Minibinder designs against a DUF4347 domain-containing protein

The target is a DUF4347 domain-containing protein from Enterobacterales.

Target sequence: MILIVCTDDPELEHVASASMAQYQSVFKSSYKIFHSELRLLEQNENLFIISHGAFQGDNDRPVIGDKAQAFYVNGDTLYLNVKSIFPPGYTGNVYIDACESADSTEVLLSFAQTFYLELHADSPASKVFGLTGVSSGLIPLPDNTAWVNVSLENQ

Starting binder sequence: NRRRRKVSPKQIKQFLRFLRAFLKDIGDEELLEIYEEFMEEYGDDATPEDALELLLEMRDYDIDDILRFYKNFTYLFEEAGITEEDIIEER

Backbone model:
């Protein structure tokens, strides 16, 4: 499933439809976050979140959202607002295709890490991946080495 | 019958940010105009009570869009201290 976390953005809509057209079996469907008809994920279905990212976009906290930051959200807030799409016993992985979504410091968690910590409480088998630095082009496939696993090794 | 909860200015700002984004994305120009007038008056100084009064005004114009927003973002309403009862019942 592709989830566009943005208001009206033709570039991200094109990325979603192009990814769907080329790799239907990987992505399956595409939705915008403000759409009222989000379907439930399948138990092992991967979620691909696409958006514009900024590591320190909210008083030194990481966000994703609109390019001009008219709308933006933190990783923990995003999960808590979309958690109803995750079925009980969910085992799929979440891939966050947004700039700096895996960027962190010694004192600041990445966007992807803050999303993971909330998801992990409900879905302990799932992993979350983000990107360091700039994100561009089509959604990378799950086997792309650009994906950074932000899931903690302590199980 | 509502439980008292502390609601921070940050939680109200987040609520209003999501509300604007929702109204803009679904193309509800009438409610978006009500939103913009509210933000000109209150802006960053909006209280939980101000946000609730905004929702009740919007509900009186279009209850279906307000219920759709609530159903999509139930957690956001909980964080803002606004219940389903607050939306449906008169105060």
């Amino acid at each position: 499933m592709i989830l566009i976390v943005c208001t009206d953005d033709p570039e991200l809509e094109h990325v979603a439809s192009a990814s769907m057209a080329q790799y239907q079996s990987v992505f399956k469907s595409s939705y915008k976050i403000f759409h009222s008809e989000l379907r439930l994920l399948e138990q092992n279905e991967n979620l691909f979140i696409i958006s514009h990212g900024a590591f320190q976009g909210d008083n030194d906290r990481p966000v994703i959202g609109d390019k001009a930051q008219a709308f933006y959200v933190n990783g923990d807030t995003l999960y808590l607002n979309v958690k109803s799409i995750f079925p009980p016993g969910y085992t799929g992985n979440v891939y966050i295709d947004a700039c700096e979504s895996a960027d962190s410091t010694e004192v600041l968690l990445s966007f992807a890490q803050t999303f993971y910590l909330e998801l992990h409480a409900d879905s302990p088998a799932s992993k979350v991946f983000g990107l360091t630095g700039v994100s561009s082009g089509l959604i990378p496939l799950p086997d792309n080495t650009a994906w950074v696993n932000v899931s903690l090794e302590n199980q | 019958n509502r439980r008292r909860r502390k609601v921070s200015p940050k939680q109200i700002k987040q609520f209003l940010r999501f509300l604007r984004a929702f109204l803009k994305d679904i193309g509800d120009e009438e409610l978006l105009e009500i939103y913009e007038e509210f933000m000109e008056e209150y802006g960053d100084d909006a209280t939980p009570e101000d946000a609730l009064e905004l929702l009740l005004e919007m509900r009186d114009y279009d209850i279906d869009d307000i219920l759709r927003f609530y159903k999509n973002f139930t957690y956001l309403f909980e964080e803002a201290g606004i219940t389903e009862e607050d939306i449906i019942e008169e105060r």

All structures here are computer models, and the binding outcomes are predicted from them rather than measured.

As a result of L76->V, in helix 5 of the starting binder, predicted affinity falls sharply. L76 only grazes target N81, and with the shorter, branched valine the binder has no reliably modeled position on the target. So marginal a contact does not explain so large a loss, and the starting design remains the parent.

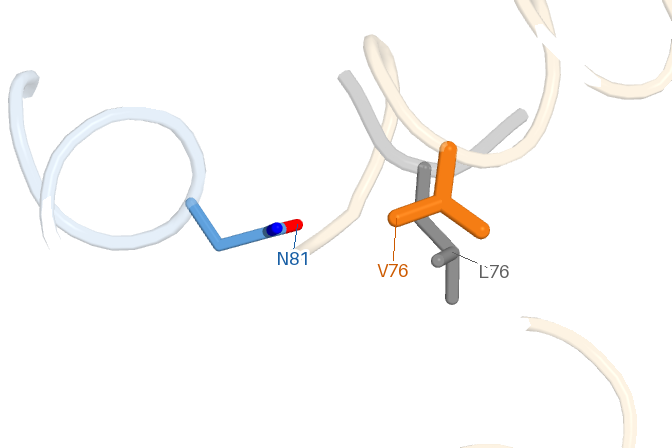
L76->V near target N81, laid onto the parent's pose, with the old side chain in gray, the new one in orange and the target in blue. The close-ups each come from a single predicted structure, whose polar contacts are dashed; some don't hold up in repeat predictions, and the text doesn't count them.

Should R17->K, D25->M and N72->K be adopted together, the target is expected to be held more weakly. In binder helix 1, R17 lies against target F71 and Y72 and hydrogen-bonds to Y72, whereas lysine only brushes them. M25 adds target T7 and D8 to the F34 contact made by aspartate. In helix 4, K72 turns a marginal contact into hydrogen bonds with the backbone of target I33 and S36 and rests on F34, while binder F22 loses F34. The losses may outweigh the gains, but the three changes cannot be judged separately.

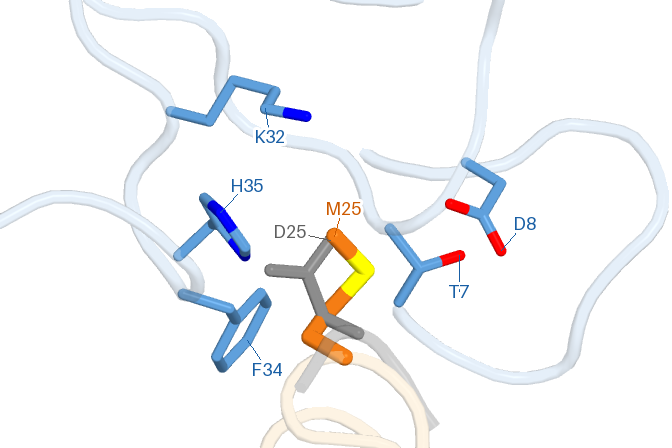
D25->M with target T7, D8, K32, F34 and H35.

With Y75->D, in binder helix 5, predicted binding weakens greatly. The tyrosine rests against L80 and N81 on a target helix, while the aspartate design cannot be placed with confidence. A small, charged side chain is probably a poor substitute for an aromatic ring beside a leucine.

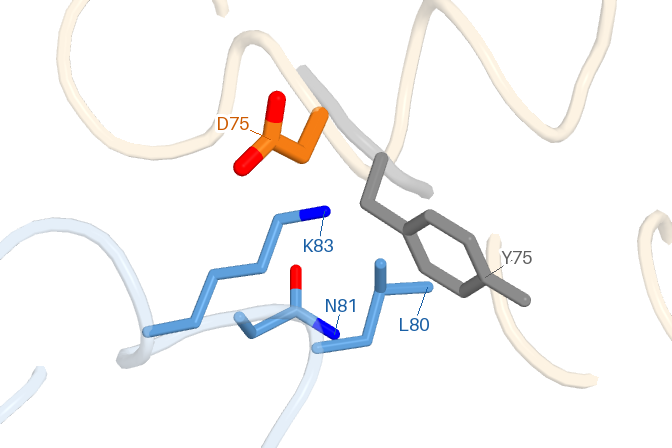
Y75->D with target L80, N81 and K83.

Relative to the parent, Y75->L greatly weakens the modeled association. Again no dependable complex emerges to replace the tyrosine's contacts with target L80 and N81. Since leucine is nonpolar, hydrophobicity alone appears insufficient, and the ring's reach or flat shape may matter.

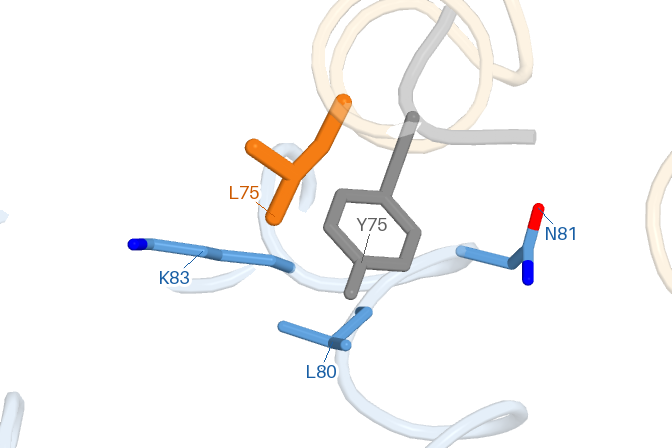
Y75->L with target L80, N81 and K83.

As a result of R17->L, F22->W and N72->F, computed affinity drops steeply. Leucine cannot make the side-chain hydrogen bonding available to R17 at target Y72. Tryptophan enlarges the binder ring that meets target F34, and phenylalanine puts nonpolar bulk where N72 lightly touches target F34, S36 and N81. The binder's placement becomes uncertain, and any of the three could be responsible.

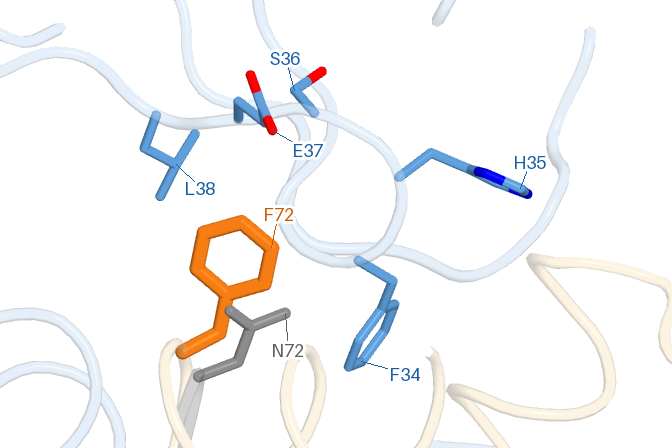
N72->F with target F34, H35, S36, E37 and L38.

Should F22->L, R68->W and F73->M be adopted, the predicted hold on the target is far weaker. The design removes two binder rings that contact target F34, those of F22 and of the loop residue F73, which also meets target N81. It also puts a bulky indole in helix 4, where R68 skims target F34 and S36. No reliable arrangement is found. Lost aromatic contact is a plausible cause, though it is not isolated here.

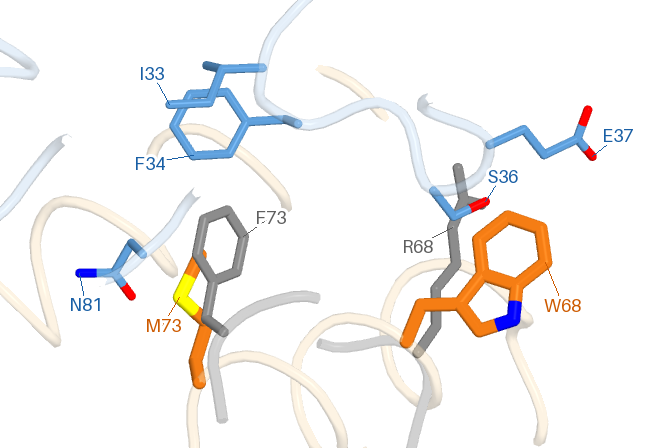
R68->W and F73->M, laid onto the parent's pose, with target I33, F34, S36, E37 and N81.

With Y75->V, modeled binding weakens. Valine keeps the tyrosine's contact with target L80 but no longer reaches N81. All three replacements suggest that tyrosine is better at spanning this pair, although the contacts do not show why valine costs less than leucine.

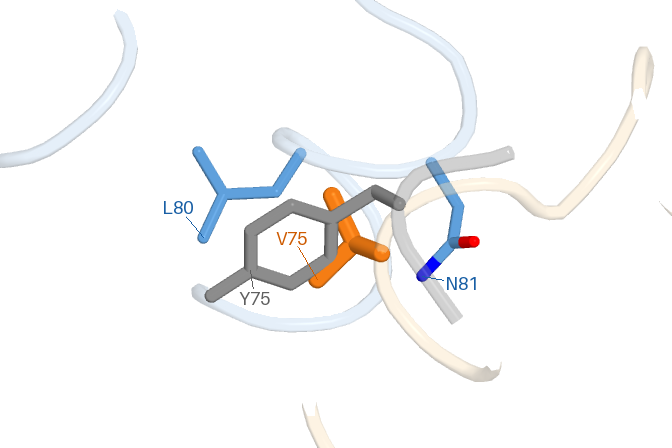
Y75->V with target L80 and N81.

Relative to the parent, A51->V leaves the predicted association about the same. Neither residue at this position in binder helix 3 makes steady contact with the target, which may be why the extra bulk is tolerated. The change is not kept.

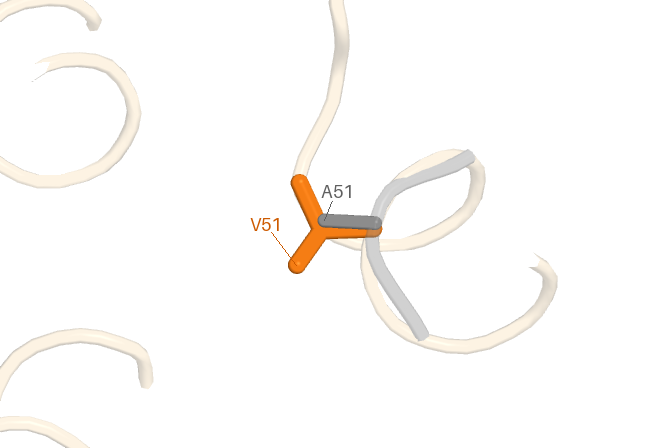
A51->V, with no target residue close enough to be drawn.

As a result of F22->S, predicted affinity decreases. Serine still touches target F34, but offers it a small polar group in place of a ring. Elsewhere, binder R17 loses its contact with target F71, and binder K71 gains a salt bridge to target E37. The new charge pair apparently does not make up for these losses, and the starting design is still the parent.

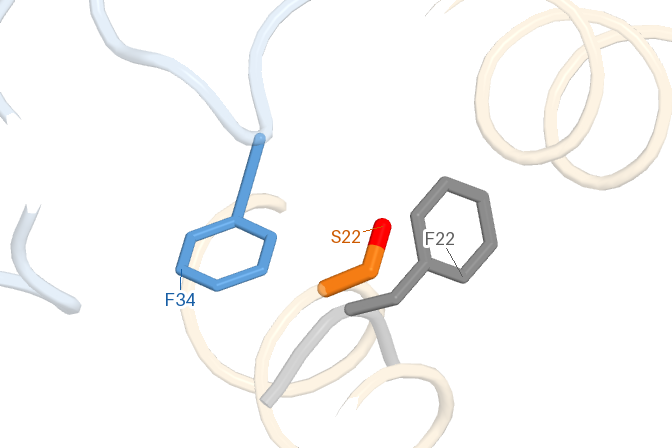
F22->S with target F34.

Should F18->Y, F22->R and R68->Y be adopted, the target is expected to be held far more weakly. The first change adds a hydroxyl to a helix 1 ring that lies against target F71 and V73, the second brings a charge to target F34, and the third replaces a flexible residue near target F34 and S36 with a ring. The model cannot settle on a binding position. Polar groups may be costly on these nonpolar surfaces, but no single change can be blamed.

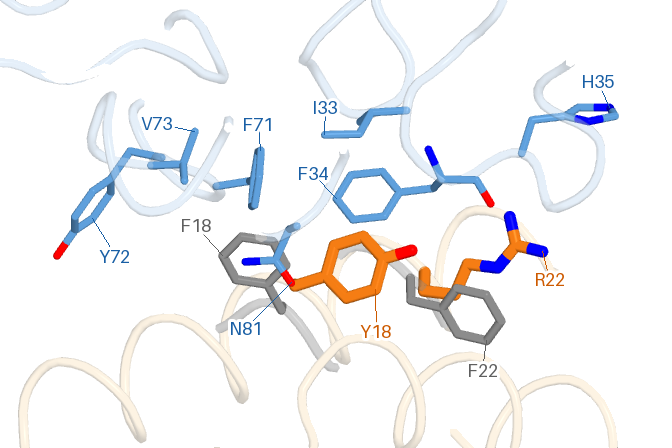
F18->Y and F22->R, laid onto the parent's pose, with target I33, F34, H35, F71, Y72, V73 and N81.

With D25->S, predicted binding improves. The aspartate contacts only target F34. Serine keeps that contact, settles against target T7 and hydrogen-bonds to its backbone, and binder K24 also comes to rest on T7. A small, neutral hydrogen-bonding group probably fits this loop more closely than a carboxylate, which may also be disfavored near target D8. This design becomes the parent.

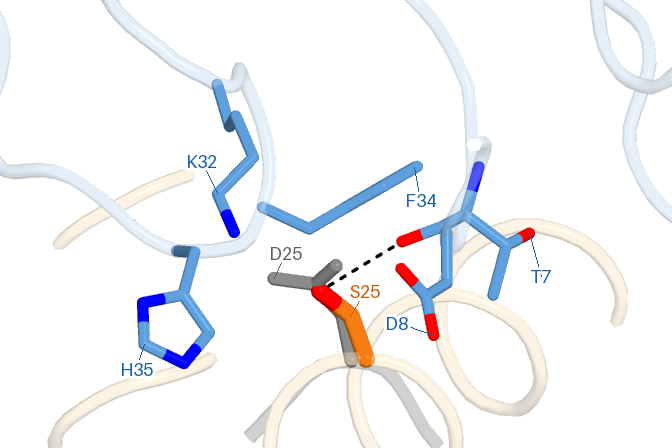
D25->S with target T7, D8, K32, F34 and H35.

Relative to the new parent, F73->V greatly weakens the computed association. The phenylalanine here spans target I33, F34 and N81, whereas valine misses I33. Binder K24 also loses target T7, and S25 loses F34. New contacts appear, from binder F18 and T74 to target N81 and from binder N72 to the backbone of target S36, but they do not compensate. The large ring may be needed to seat the binder across both the target loop and the helix.

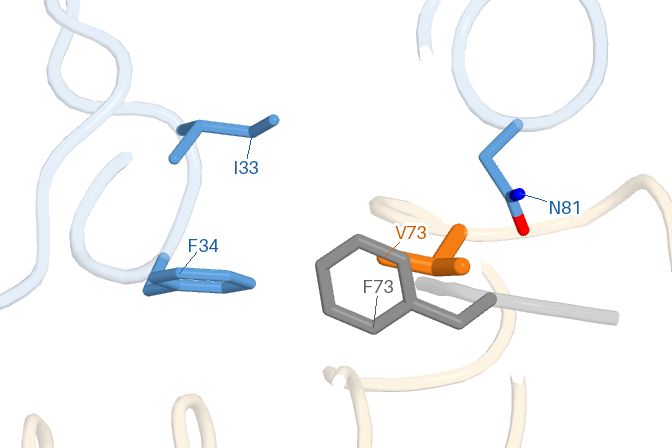
F73->V with target I33, F34 and N81.

As a result of L23->V, Y61->E and L76->V, predicted affinity increases. Binder positions 23, in helix 1, and 61, in helix 3, have no steady target contact before or after. Where L76 grazed target N81, V76 hydrogen-bonds to it through its own backbone. Binder S25 gains a hydrogen bond to target H35, and R68 settles against H35 and S36. Meanwhile, binder R17 gives up a hydrogen bond to target Y72, F18 leaves F34 and K24 leaves T7.

The pattern suggests a small shift in how the binder sits, but no one change can take the credit. L76->V alone is strongly unfavorable in the starting design, so its effect seems to depend on the rest of the sequence. All three changes join D25->S in the parent.

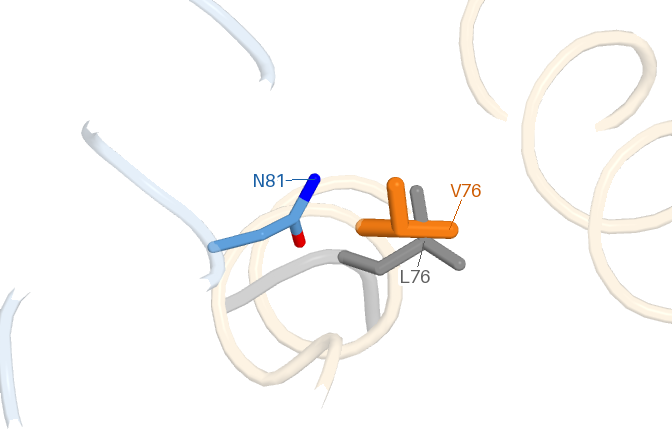
L76->V with target N81.

Should N72->H be adopted, the modeled grip on the target is much weaker. In this parent, binder N72 hydrogen-bonds to the backbone of target I33 and S36 and touches L38. Histidine retains only the L38 contact, and binder R68 loses target S36, although F18 regains F34. The compact amide probably matches the loop's exposed backbone in a way the imidazole ring does not.

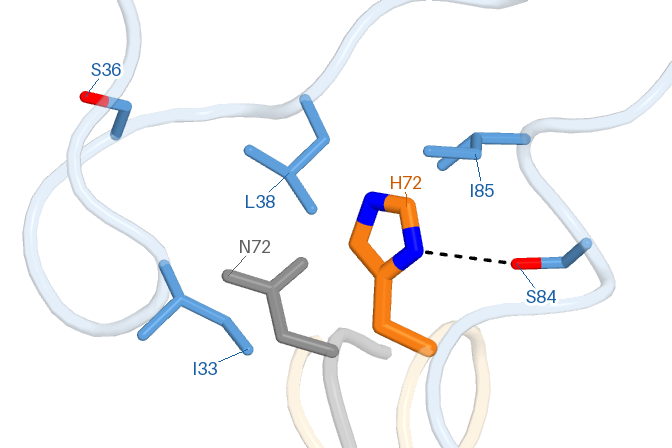
N72->H with target I33, S36, L38, S84 and I85.

With A21->T, in binder helix 1, predicted binding weakens sharply. Both residues sit against target F34 and F71. With threonine, however, binder R17 loses its contact and backbone hydrogen bond with target Y72, and binder F18 loses target V73. The larger, branched side chain may wedge the helix away from the target where a methyl group lets it lie close.

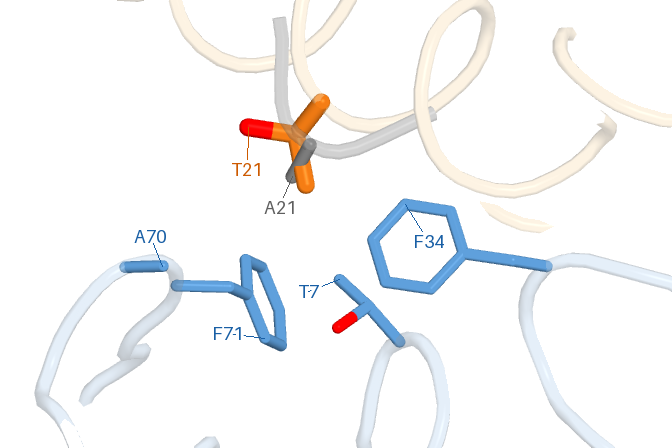
A21->T with target T7, F34, A70 and F71.

Relative to the parent, F22->I greatly weakens the predicted association. Isoleucine still meets target F34, as binder F69 now does too, but binder S25 loses its contact with target T7 and its hydrogen bonds to the T7 backbone and to H35. As with serine at position 22, the F34 contact survives while others along helix 1 are lost, suggesting that phenylalanine helps position the helix.

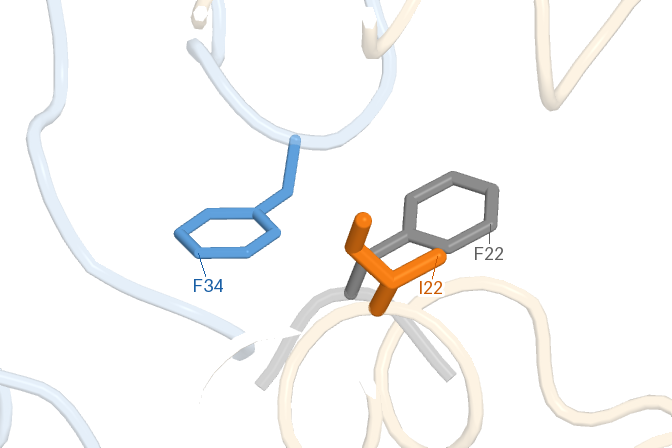
F22->I with target F34.

The best design overall carries L23->V, D25->S, Y61->E and L76->V. It is predicted to bind far better than the starting design, and its interface is modeled with confidence.

Final binder sequence: NRRRRKVSPKQIKQFLRFLRAFVKSIGDEELLEIYEEFMEEYGDDATPEDALELLLEMRDEDIDDILRFYKNFTYVFEEAGITEEDIIEER

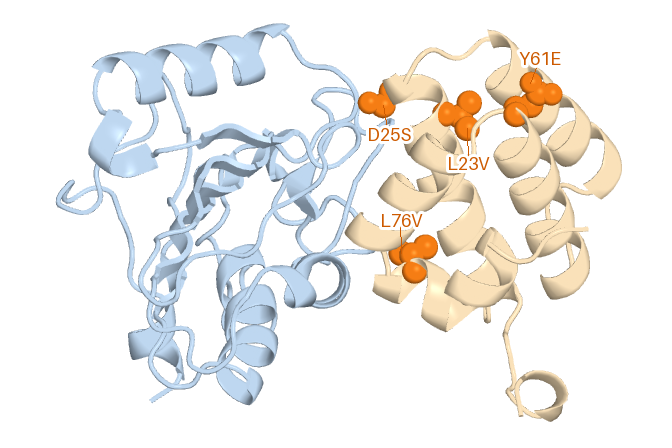
The whole final complex, with the target in pale blue, the binder in pale orange and the side chains that differ from the start as orange spheres.

The predictions favor a binder that surrounds target F34 and its neighbors with closely fitted nonpolar side chains. On the binder, this means phenylalanine at 22 and 73, a small alanine at 21 between target F34 and F71, and tyrosine at 75 across target T77, L80 and N81. Binder F18 covers target F71 and V73, and R17 reaches the backbone of Y72, although neither is changed on its own. Along the target loops, compact, neutral hydrogen-bonding residues are favored, with serine at binder position 25 for T7 and H35, and asparagine at 72 for the backbone of I33 and S36. Binder R68 adds contact with H35 and S36, while valine at 76 is supported only alongside the other retained changes. The predictions argue against replacing the binder's rings at 22, 73 and 75 with smaller side chains, even nonpolar ones, and against enlarging position 21, returning to aspartate at 25 or placing a ring at 72.